# A two-helix minibinder at the surface of an actinomycete O-methyltransferase

The surface covered by the binder, on an O-methyltransferase from Actinomycetes, comprised an arginine-rich helix, a short hydrophobic strand and two loop regions bearing acidic residues. A minibinder of 68 residues laid two helices across it. All structures and binding effects described here came from computation, and none from measurement.

Target sequence: MVEIGTGTGVSGIHLMRGMRHDGVLTTVDTEPDRQQLAREAYREAGFAANRSRFIPGAALDVLPRLTDGAYDLVFCDGDRLEYLDYLDESLRLLRPGGVVCFEGAFAQGRALDAAHQDPESLTLRELLRAVRDSTRLSPVLLPTDDGLLCAVRRP

Starting binder sequence: NIMKIIAEFAEHFSEWMDGYDYLEELLEKYKNDKKARKYIKKKMLELSEKMLKIYKKYRELYKEALKQ

Folding the sequences together gives this model.
């Protein structure tokens, strides 16, 4: 599994609880201090250190180094302005039948509102269009508070 | 059930995106017509208001379904 945006570890704990015993969570964040907090949180939640791999750095510098077709899940919770680039990298990283997820894809509704023309709202609106129109993806839209966009990579 | 809520929301979203895309095409077609562009932008805002009401409704339906 790959997570973009380690944060303080909350999403990573949920991802690891859904993971096989032999699975590894690779988690990326620009902030080493936040990753250290997440490392502590994973340990306190009972996960062995070898269940996770922390990579400090900008997501767009890190992702190209990861292996093609090697992942069953990419979870995007990093910089929303980069979500279209995360989509492109996810199509390379995922195996067929793998899933990419975008946290905050509706931005509490701002992405669905033409009155919002800020860069984030425009990027999310374009992401939603790109996923819906893609012949390579099967989307699922979850109307959570911020919106969760998931898409299954077709064979 | 939760799958029905997800499917209904997806239909509403697809209809909204189709409408939004059509209006964007019209904005380009009439890019030199100030009066037409103003009308088209008004329609985009009306479409957005309808979709936001749907989103708020389905957000609550989804939360309630998760409690079951």
């Amino acid at each position: 599994m790959v997570e973009i945006g380690t944060g303080t570890g909350v999403s990573g704990i949920h991802l690891m609880r859904g993971m096989r015993h032999d699975g590894v969570l690779t988690t990326v964040d620009t902030e080493p201090d936040r990753q250290q907090l997440a490392r502590e949180a994973y340990r306190e939640a009972g996960f062995a250190a070898n269940r996770s791999r922390f990579i400090p750095g900008a997501a767009l510098d890190v992702l190209p180094r990861l292996t093609d077709g090697a992942y069953d899940l990419v979870f995007c919770d990093g910089d929303r302005l980069e979500y279209l680039d995360y989509l492109d990298e996810s199509l390379r990283l995922l195996r067929p039948g793998g899933v990419v997820c975008f946290e905050g894809a509706f931005a509490q509704g701002r992405a669905l509102d033409a009155a919002h023309q800020d860069p984030e709202s425009l990027t999310l609106r374009e992401l939603l269009r790109a996923v819906r129109d893609s012949t390579r993806l099967s989307p699922v839209l979850l109307p959570t508070d911020d919106g969760l966009l998931c898409a299954v990579r077709r064979p | 059930n939760i799958m029905k809520i997800i499917a209904e929301f997806a239909e509403h979203f697809s209809e909204w995106m189709d409408g939004y895309d059509y209006l964007e095409e019209l904005l380009e077609k009439y890019k030199n017509d100030k009066k037409a562009r103003k009308y088209i932008k008004k329609k985009m805002l009306e479409l957005s208001e309808k979709m936001l009401k749907i989103y708020k409704k389905y957000r609550e339906l989804y939360k309630e379904a998760l409690k079951q």

Helix 1 of the binder presented F9, F13 and W16 to a largely nonpolar patch around the target's F106, L112, L128 and L141, and placed acidic residues beside R129 and R132. Helix 2 followed the target segments from F106 to A115 and from L142 to D145. Throughout, residues numbered above 100 belong to the target and the rest to the binder. Each mutant was made from, and compared with, the best design so far, termed the template.

## Helix 2 and the segment from G109 to A115

The first mutant, L52G, removed a leucine that rested against G109 and D113. With this edit in place, predicted binding was weaker than for the template. Glycine made no lasting contact with the target, and although W16 gained a hydrogen bond to the L112 backbone, D21 lost its packing against R129. The missing nonpolar bulk was a likely cause, perhaps compounded by glycine's tendency to destabilize helices.

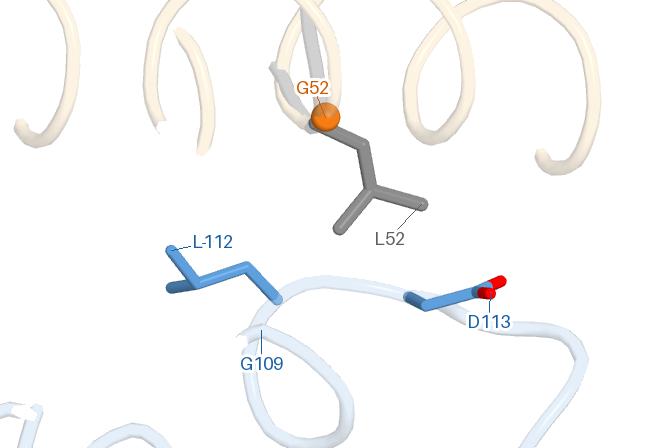
The L52G edit beside target residues G109, L112 and D113, with the old side chain in gray, the new one in orange and the target's residues in blue. Each close-up shows one of several predicted models, with close polar atoms joined by dashes; a bond that most other predictions lack is treated as absent in the text.

L45D placed a charge where leucine had touched A115. Introducing it left modelled binding essentially intact, and the template was retained. The aspartate had no steady partner on the target, which suggested that the contact with A115 contributed little.

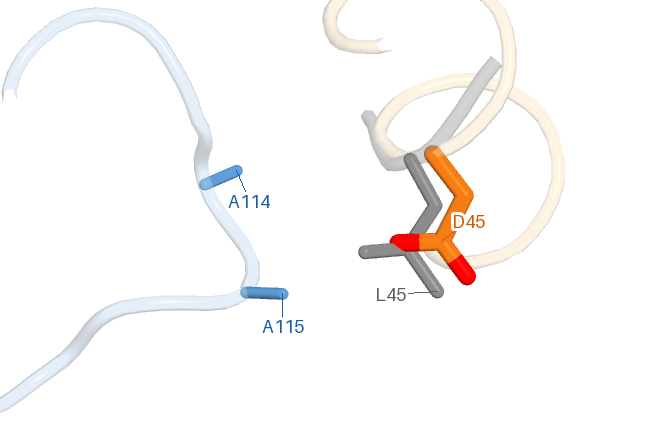
The L45D edit near target residues A114 and A115.

## Helix 1 and its neighbours on the target

M17W enlarged a side chain that lay against L128, R129 and R132. The mutant was predicted to bind less well than the template. Tryptophan kept these partners and reached R125, but W16 lost its own contact with R125 and D21 no longer packed against R129. The rigid ring may have crowded its neighbours out of position.

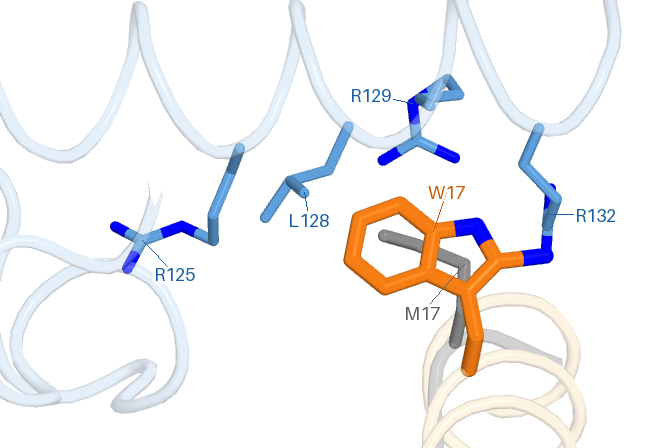
The M17W edit with target residues R125, L128, R129 and R132.

D21I replaced an aspartate that lay along R129 and formed salt bridges with R129 and R132, while also sitting close to the like charge of D133. Under this edit, computed affinity went up, and the mutant became the template. Isoleucine remained against R129, and S14 gained a hydrogen bond to R132. Relief of the repulsion from D133 plausibly outweighed the lost salt bridges, particularly since the binder's D18 and E24 already offered acidic partners to these arginines.

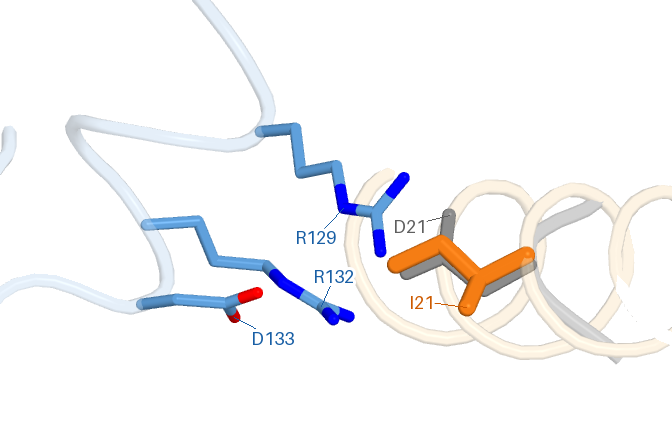
The D21I edit with target residues R129, R132 and D133.

F9L+F13Y+W16F altered the aromatic face of helix 1. F9 had contacted F106, L141 and P143; F13 had met L112, L128 and L141; and W16 had lain against L112 and R125. With these edits in place, predicted binding was far weaker than for the template. The mutant could not be placed on the target with confidence, so its contacts were unknown. Shrinking two side chains while adding a hydroxyl in nonpolar surroundings may have spoiled the fit, but no single edit could be held responsible.

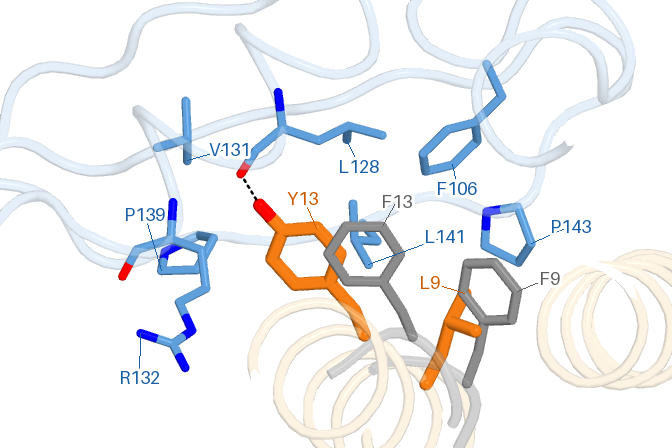
The F13Y and F9L edits among target residues including F106, L128, L141 and P143.

S14N changed a serine that was hydrogen bonded to R132 through both a backbone and a side-chain interaction. Introducing it raised predicted binding, and it was carried forward alongside D21I. Asparagine retained only the backbone hydrogen bond, so the contacts did not explain the gain.

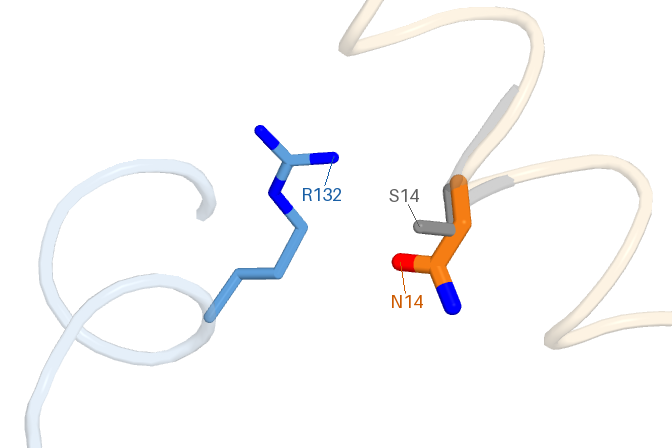
The S14N edit beside target residue R132.

## Contacts with A115, the arginines and the loops

L45N returned to the leucine beside A115, this time with a neutral polar replacement. Predicted binding was about the same as for the template, which stayed in use. Asparagine only grazed A115. Together with L45D, this indicated a peripheral position with little need for a hydrophobic side chain.

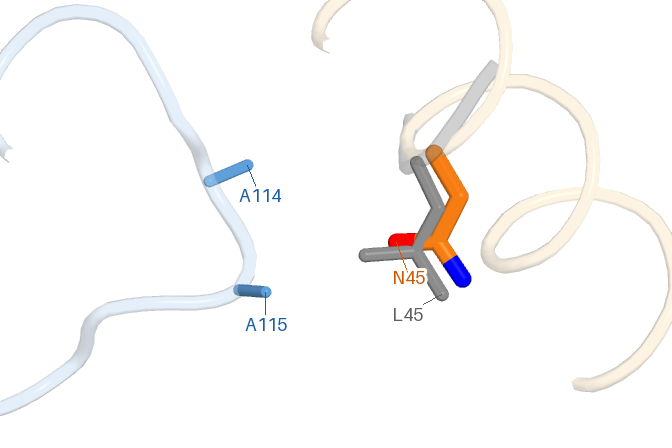
The L45N edit near target residues A114 and A115.

M17L substituted a shorter, branched side chain for the methionine spanning L128, R129 and R132. Under this edit, computed affinity held steady, and methionine was kept. Leucine touched only R132. The full reach of methionine therefore seemed dispensable, and a modest aliphatic residue appeared easier to accommodate than tryptophan.

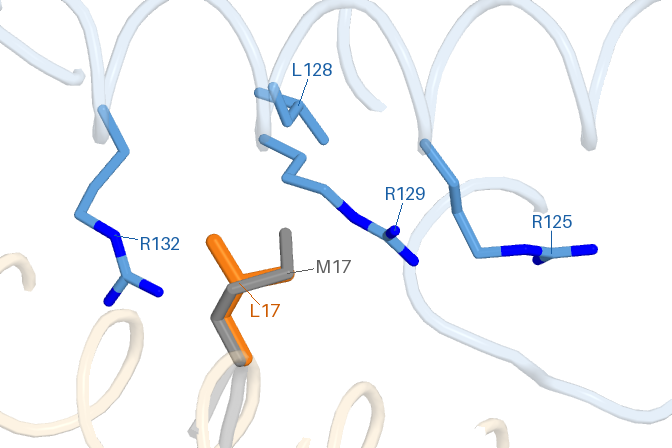
The M17L edit with target residues R125, L128, R129 and R132.

W16Y+M17L+Y55H combined that edit with changes to the tryptophan against L112 and R125 and to a tyrosine on helix 2. Y55 had contacted F106, Q108, G109, L112 and P143, and was hydrogen bonded to the backbone of T144 and D145. With the three edits in place, modelled binding was weaker than for the template. Y16 stayed on L112 and bonded to its backbone but lost R125, while L17 touched R129 and R132. H55 gave up Q108, G109 and the bond to D145, and R59 also lost contacts with T144 and D145. Since M17L alone had been tolerated, the smaller rings at 16 and 55 were the likelier causes, although their effects could not be separated.

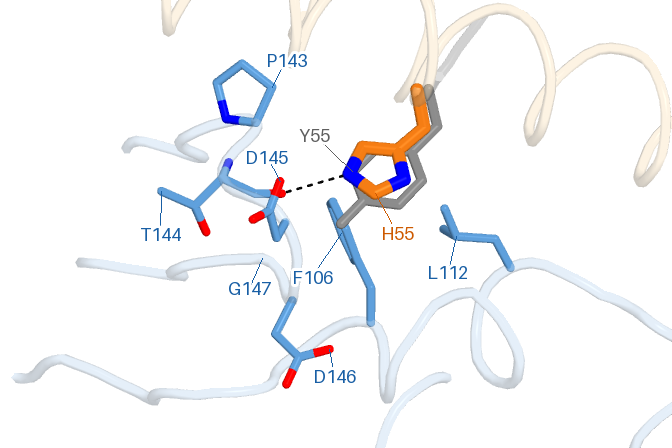
The Y55H edit among target residues including F106, L112, P143, T144 and D145.

M17W was then examined in the template carrying D21I and S14N, where methionine still lay against L128, R129 and R132. Introducing it lowered predicted binding sharply. Tryptophan kept the same partners, yet W16 again lost R125, I21 lost R129 and Y62 lost L142. A new hydrogen bond from Y55 to the G147 backbone evidently did not compensate. The similar disturbance in both backgrounds supported the inference that the ring was too bulky for this position.

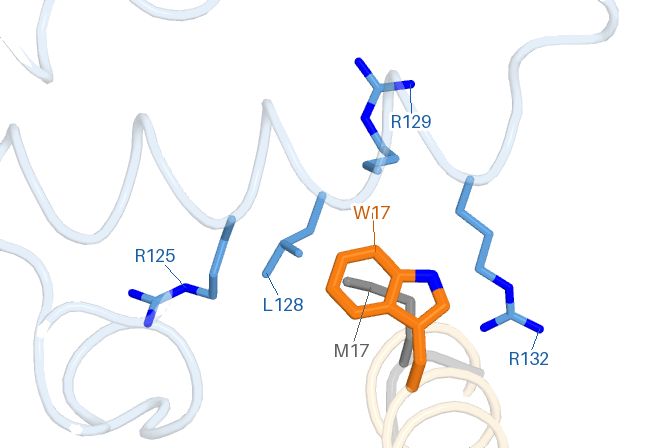
The M17W edit beside target residues R125, L128, R129 and R132.

I21T made the isoleucine resting on R129 smaller and more polar. The prediction placed this mutant level with the template, so isoleucine was retained. Threonine formed a hydrogen bond to R129 in place of the packing contact. Because both neutral residues served, the earlier benefit of D21I probably owed more to removing the charge than to adding hydrophobic surface.

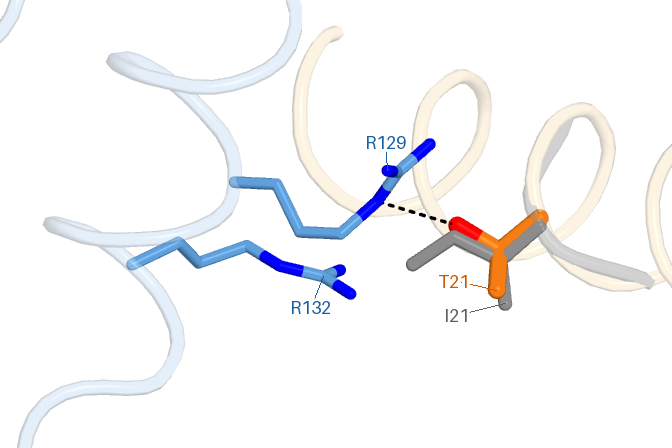
The I21T edit with target residues R129 and R132.

Y55W enlarged the tyrosine that bridged the region from F106 to L112 and the loop from P143 to D145. Under this edit, computed affinity changed little, and the template stood. Tryptophan preserved the contacts with F106, Q108, G109 and L112 and the hydrogen bond to the T144 backbone, but lost P143 and the bond to D145, while Y62 lost L142. The site appeared to accept another large side chain without requiring every contact of the tyrosine.

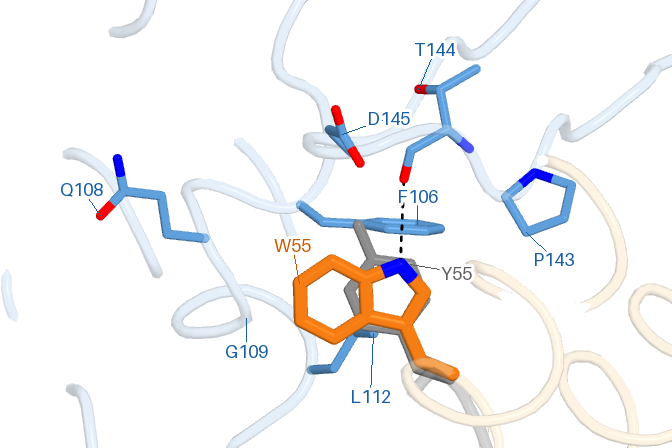
The Y55W edit among target residues including F106, Q108, G109, L112 and T144.

## The L141 strand, the P143 loop and the region around L112

A10N+Y55R+Y58F changed an alanine that only brushed L141, the bridging tyrosine at 55, and a tyrosine lying against P143. With these edits in place, predicted binding was stronger than for the template, and all three were carried forward. N10 settled against L141 and hydrogen bonded to its backbone. R55 contacted F106, Q108, G109 and L112 and bonded to the D145 backbone, while F58 remained on P143. R59 lost its bond to the D145 backbone, and Y62 lost L142. An amide is well suited to pairing with a strand's backbone, and arginine offers a long nonpolar stem with a charge that could suit the acidic loop. Either might have helped, but none of these edits was tested alone.

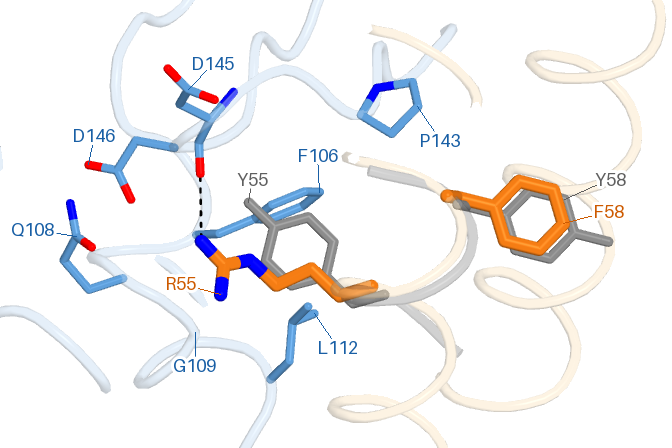
The Y55R and Y58F edits among target residues including F106, L112, P143, D145 and D146.

N14Y+M44I+Y62V replaced the asparagine with a backbone hydrogen bond to R132, a methionine touching A114, and a tyrosine covering P143 and T144. Introducing these edits greatly reduced modelled binding, and they were discarded. Y14 lay against R132 without the hydrogen bond, I44 scarcely reached A114, and V62 kept only P143. W16 also lost R125. Several modest losses may have accumulated, though the share of each edit remained unresolved.

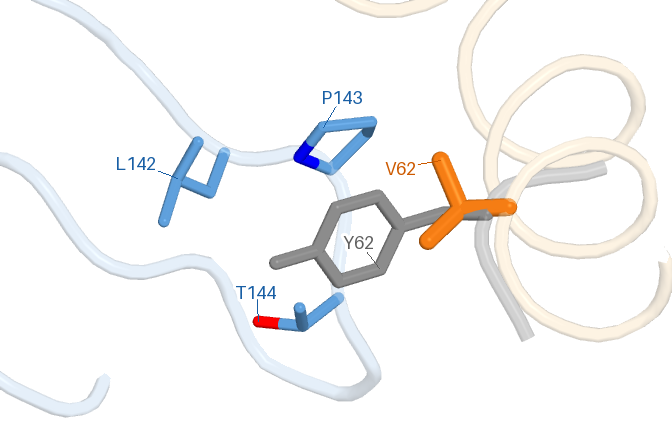
The Y62V edit with target residues L142, P143 and T144.

W16L exchanged the tryptophan against L112 and R125 for a smaller aliphatic residue. The mutant was predicted to bind far more weakly than the template. Leucine maintained no contact with the target, F13 lost L128, and M17 lost both L128 and R129. Contacts gained elsewhere, including that of F13 with F106, were insufficient. This single edit suggested that the large ring both supplied contacts of its own and helped seat helix 1, consistent with the poorer predictions for the combinations containing W16F or W16Y.

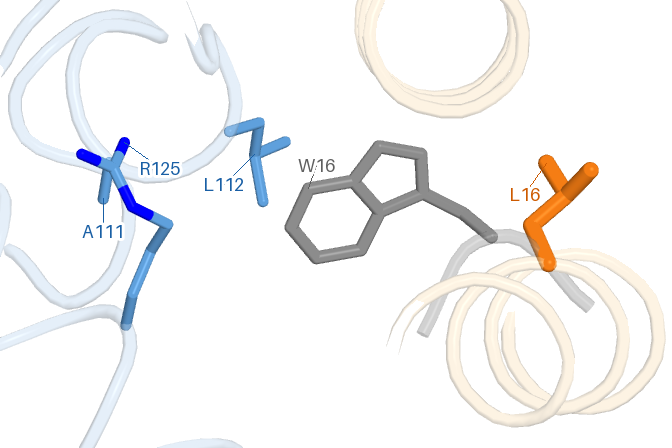
The W16L edit with target residues A111, L112 and R125.

Y62W enlarged the tyrosine over P143 and T144. Under this edit, computed affinity stayed about the same, and tyrosine was kept. Tryptophan retained both partners and added L142. There was apparently room for a larger ring here, but little to gain from it.

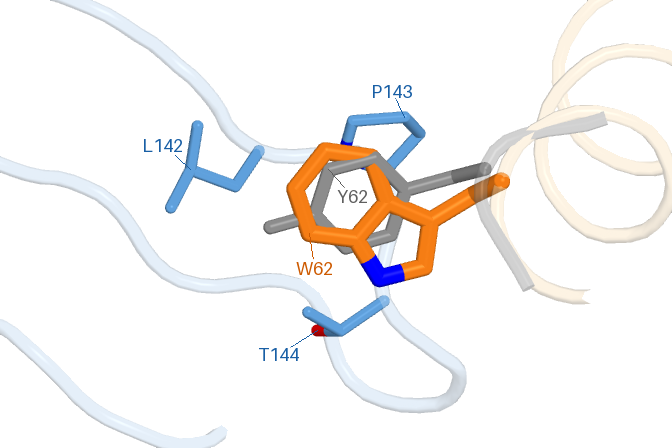
The Y62W edit with target residues L142, P143 and T144.

S48H replaced a serine that touched D113 and hydrogen bonded to the A114 backbone. With this edit in place, predicted binding was weaker than for the template. Histidine kept those interactions, added a bond to the L112 backbone and pressed against A114, but W16 lost R125 and L45 lost A115. The larger side chain may have shifted the binder enough to cancel its local gains.

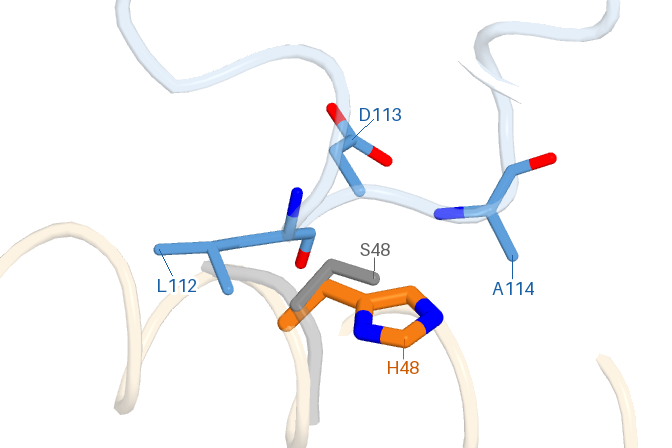
The S48H edit with target residues L112, D113 and A114.

## The interface as a whole

The best design overall carried A10N+S14N+D21I+Y55R+Y58F. It was predicted to bind far better than the starting design, and its interface was modelled with confidence.

Final binder sequence: NIMKIIAEFNEHFNEWMDGYIYLEELLEKYKNDKKARKYIKKKMLELSEKMLKIRKKFRELYKEALKQ

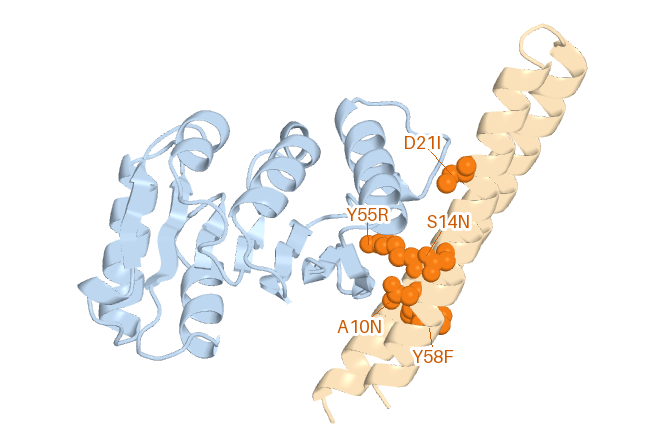
The whole final complex, with the target in pale blue, the binder in pale orange and the side chains that differ from the start shown as orange spheres.

The predictions favored an intact aromatic face on helix 1, set against F106, L112, L128 and L141. The evidence was clearest for W16, while F9 and F13 were varied only as part of a group. Beside the target's arginines, they favored methionine or leucine at 17, asparagine at 14, and a neutral residue such as isoleucine or threonine at 21. Asparagine at 10, facing the L141 backbone, belonged to a favorable combination.

On helix 2, the predictions favored leucine at 52, the small serine at 48, and a large side chain at 55 able to reach F106, Q108, G109 and L112 while bonding to the backbone of the opposite loop. Aromatic residues at 58 and 62 suited the surface around P143, whereas position 45 tolerated polar replacements. The features to avoid were a smaller residue at 16, tryptophan at 17, aspartate at 21 near D133, histidine at 48 and glycine at 52.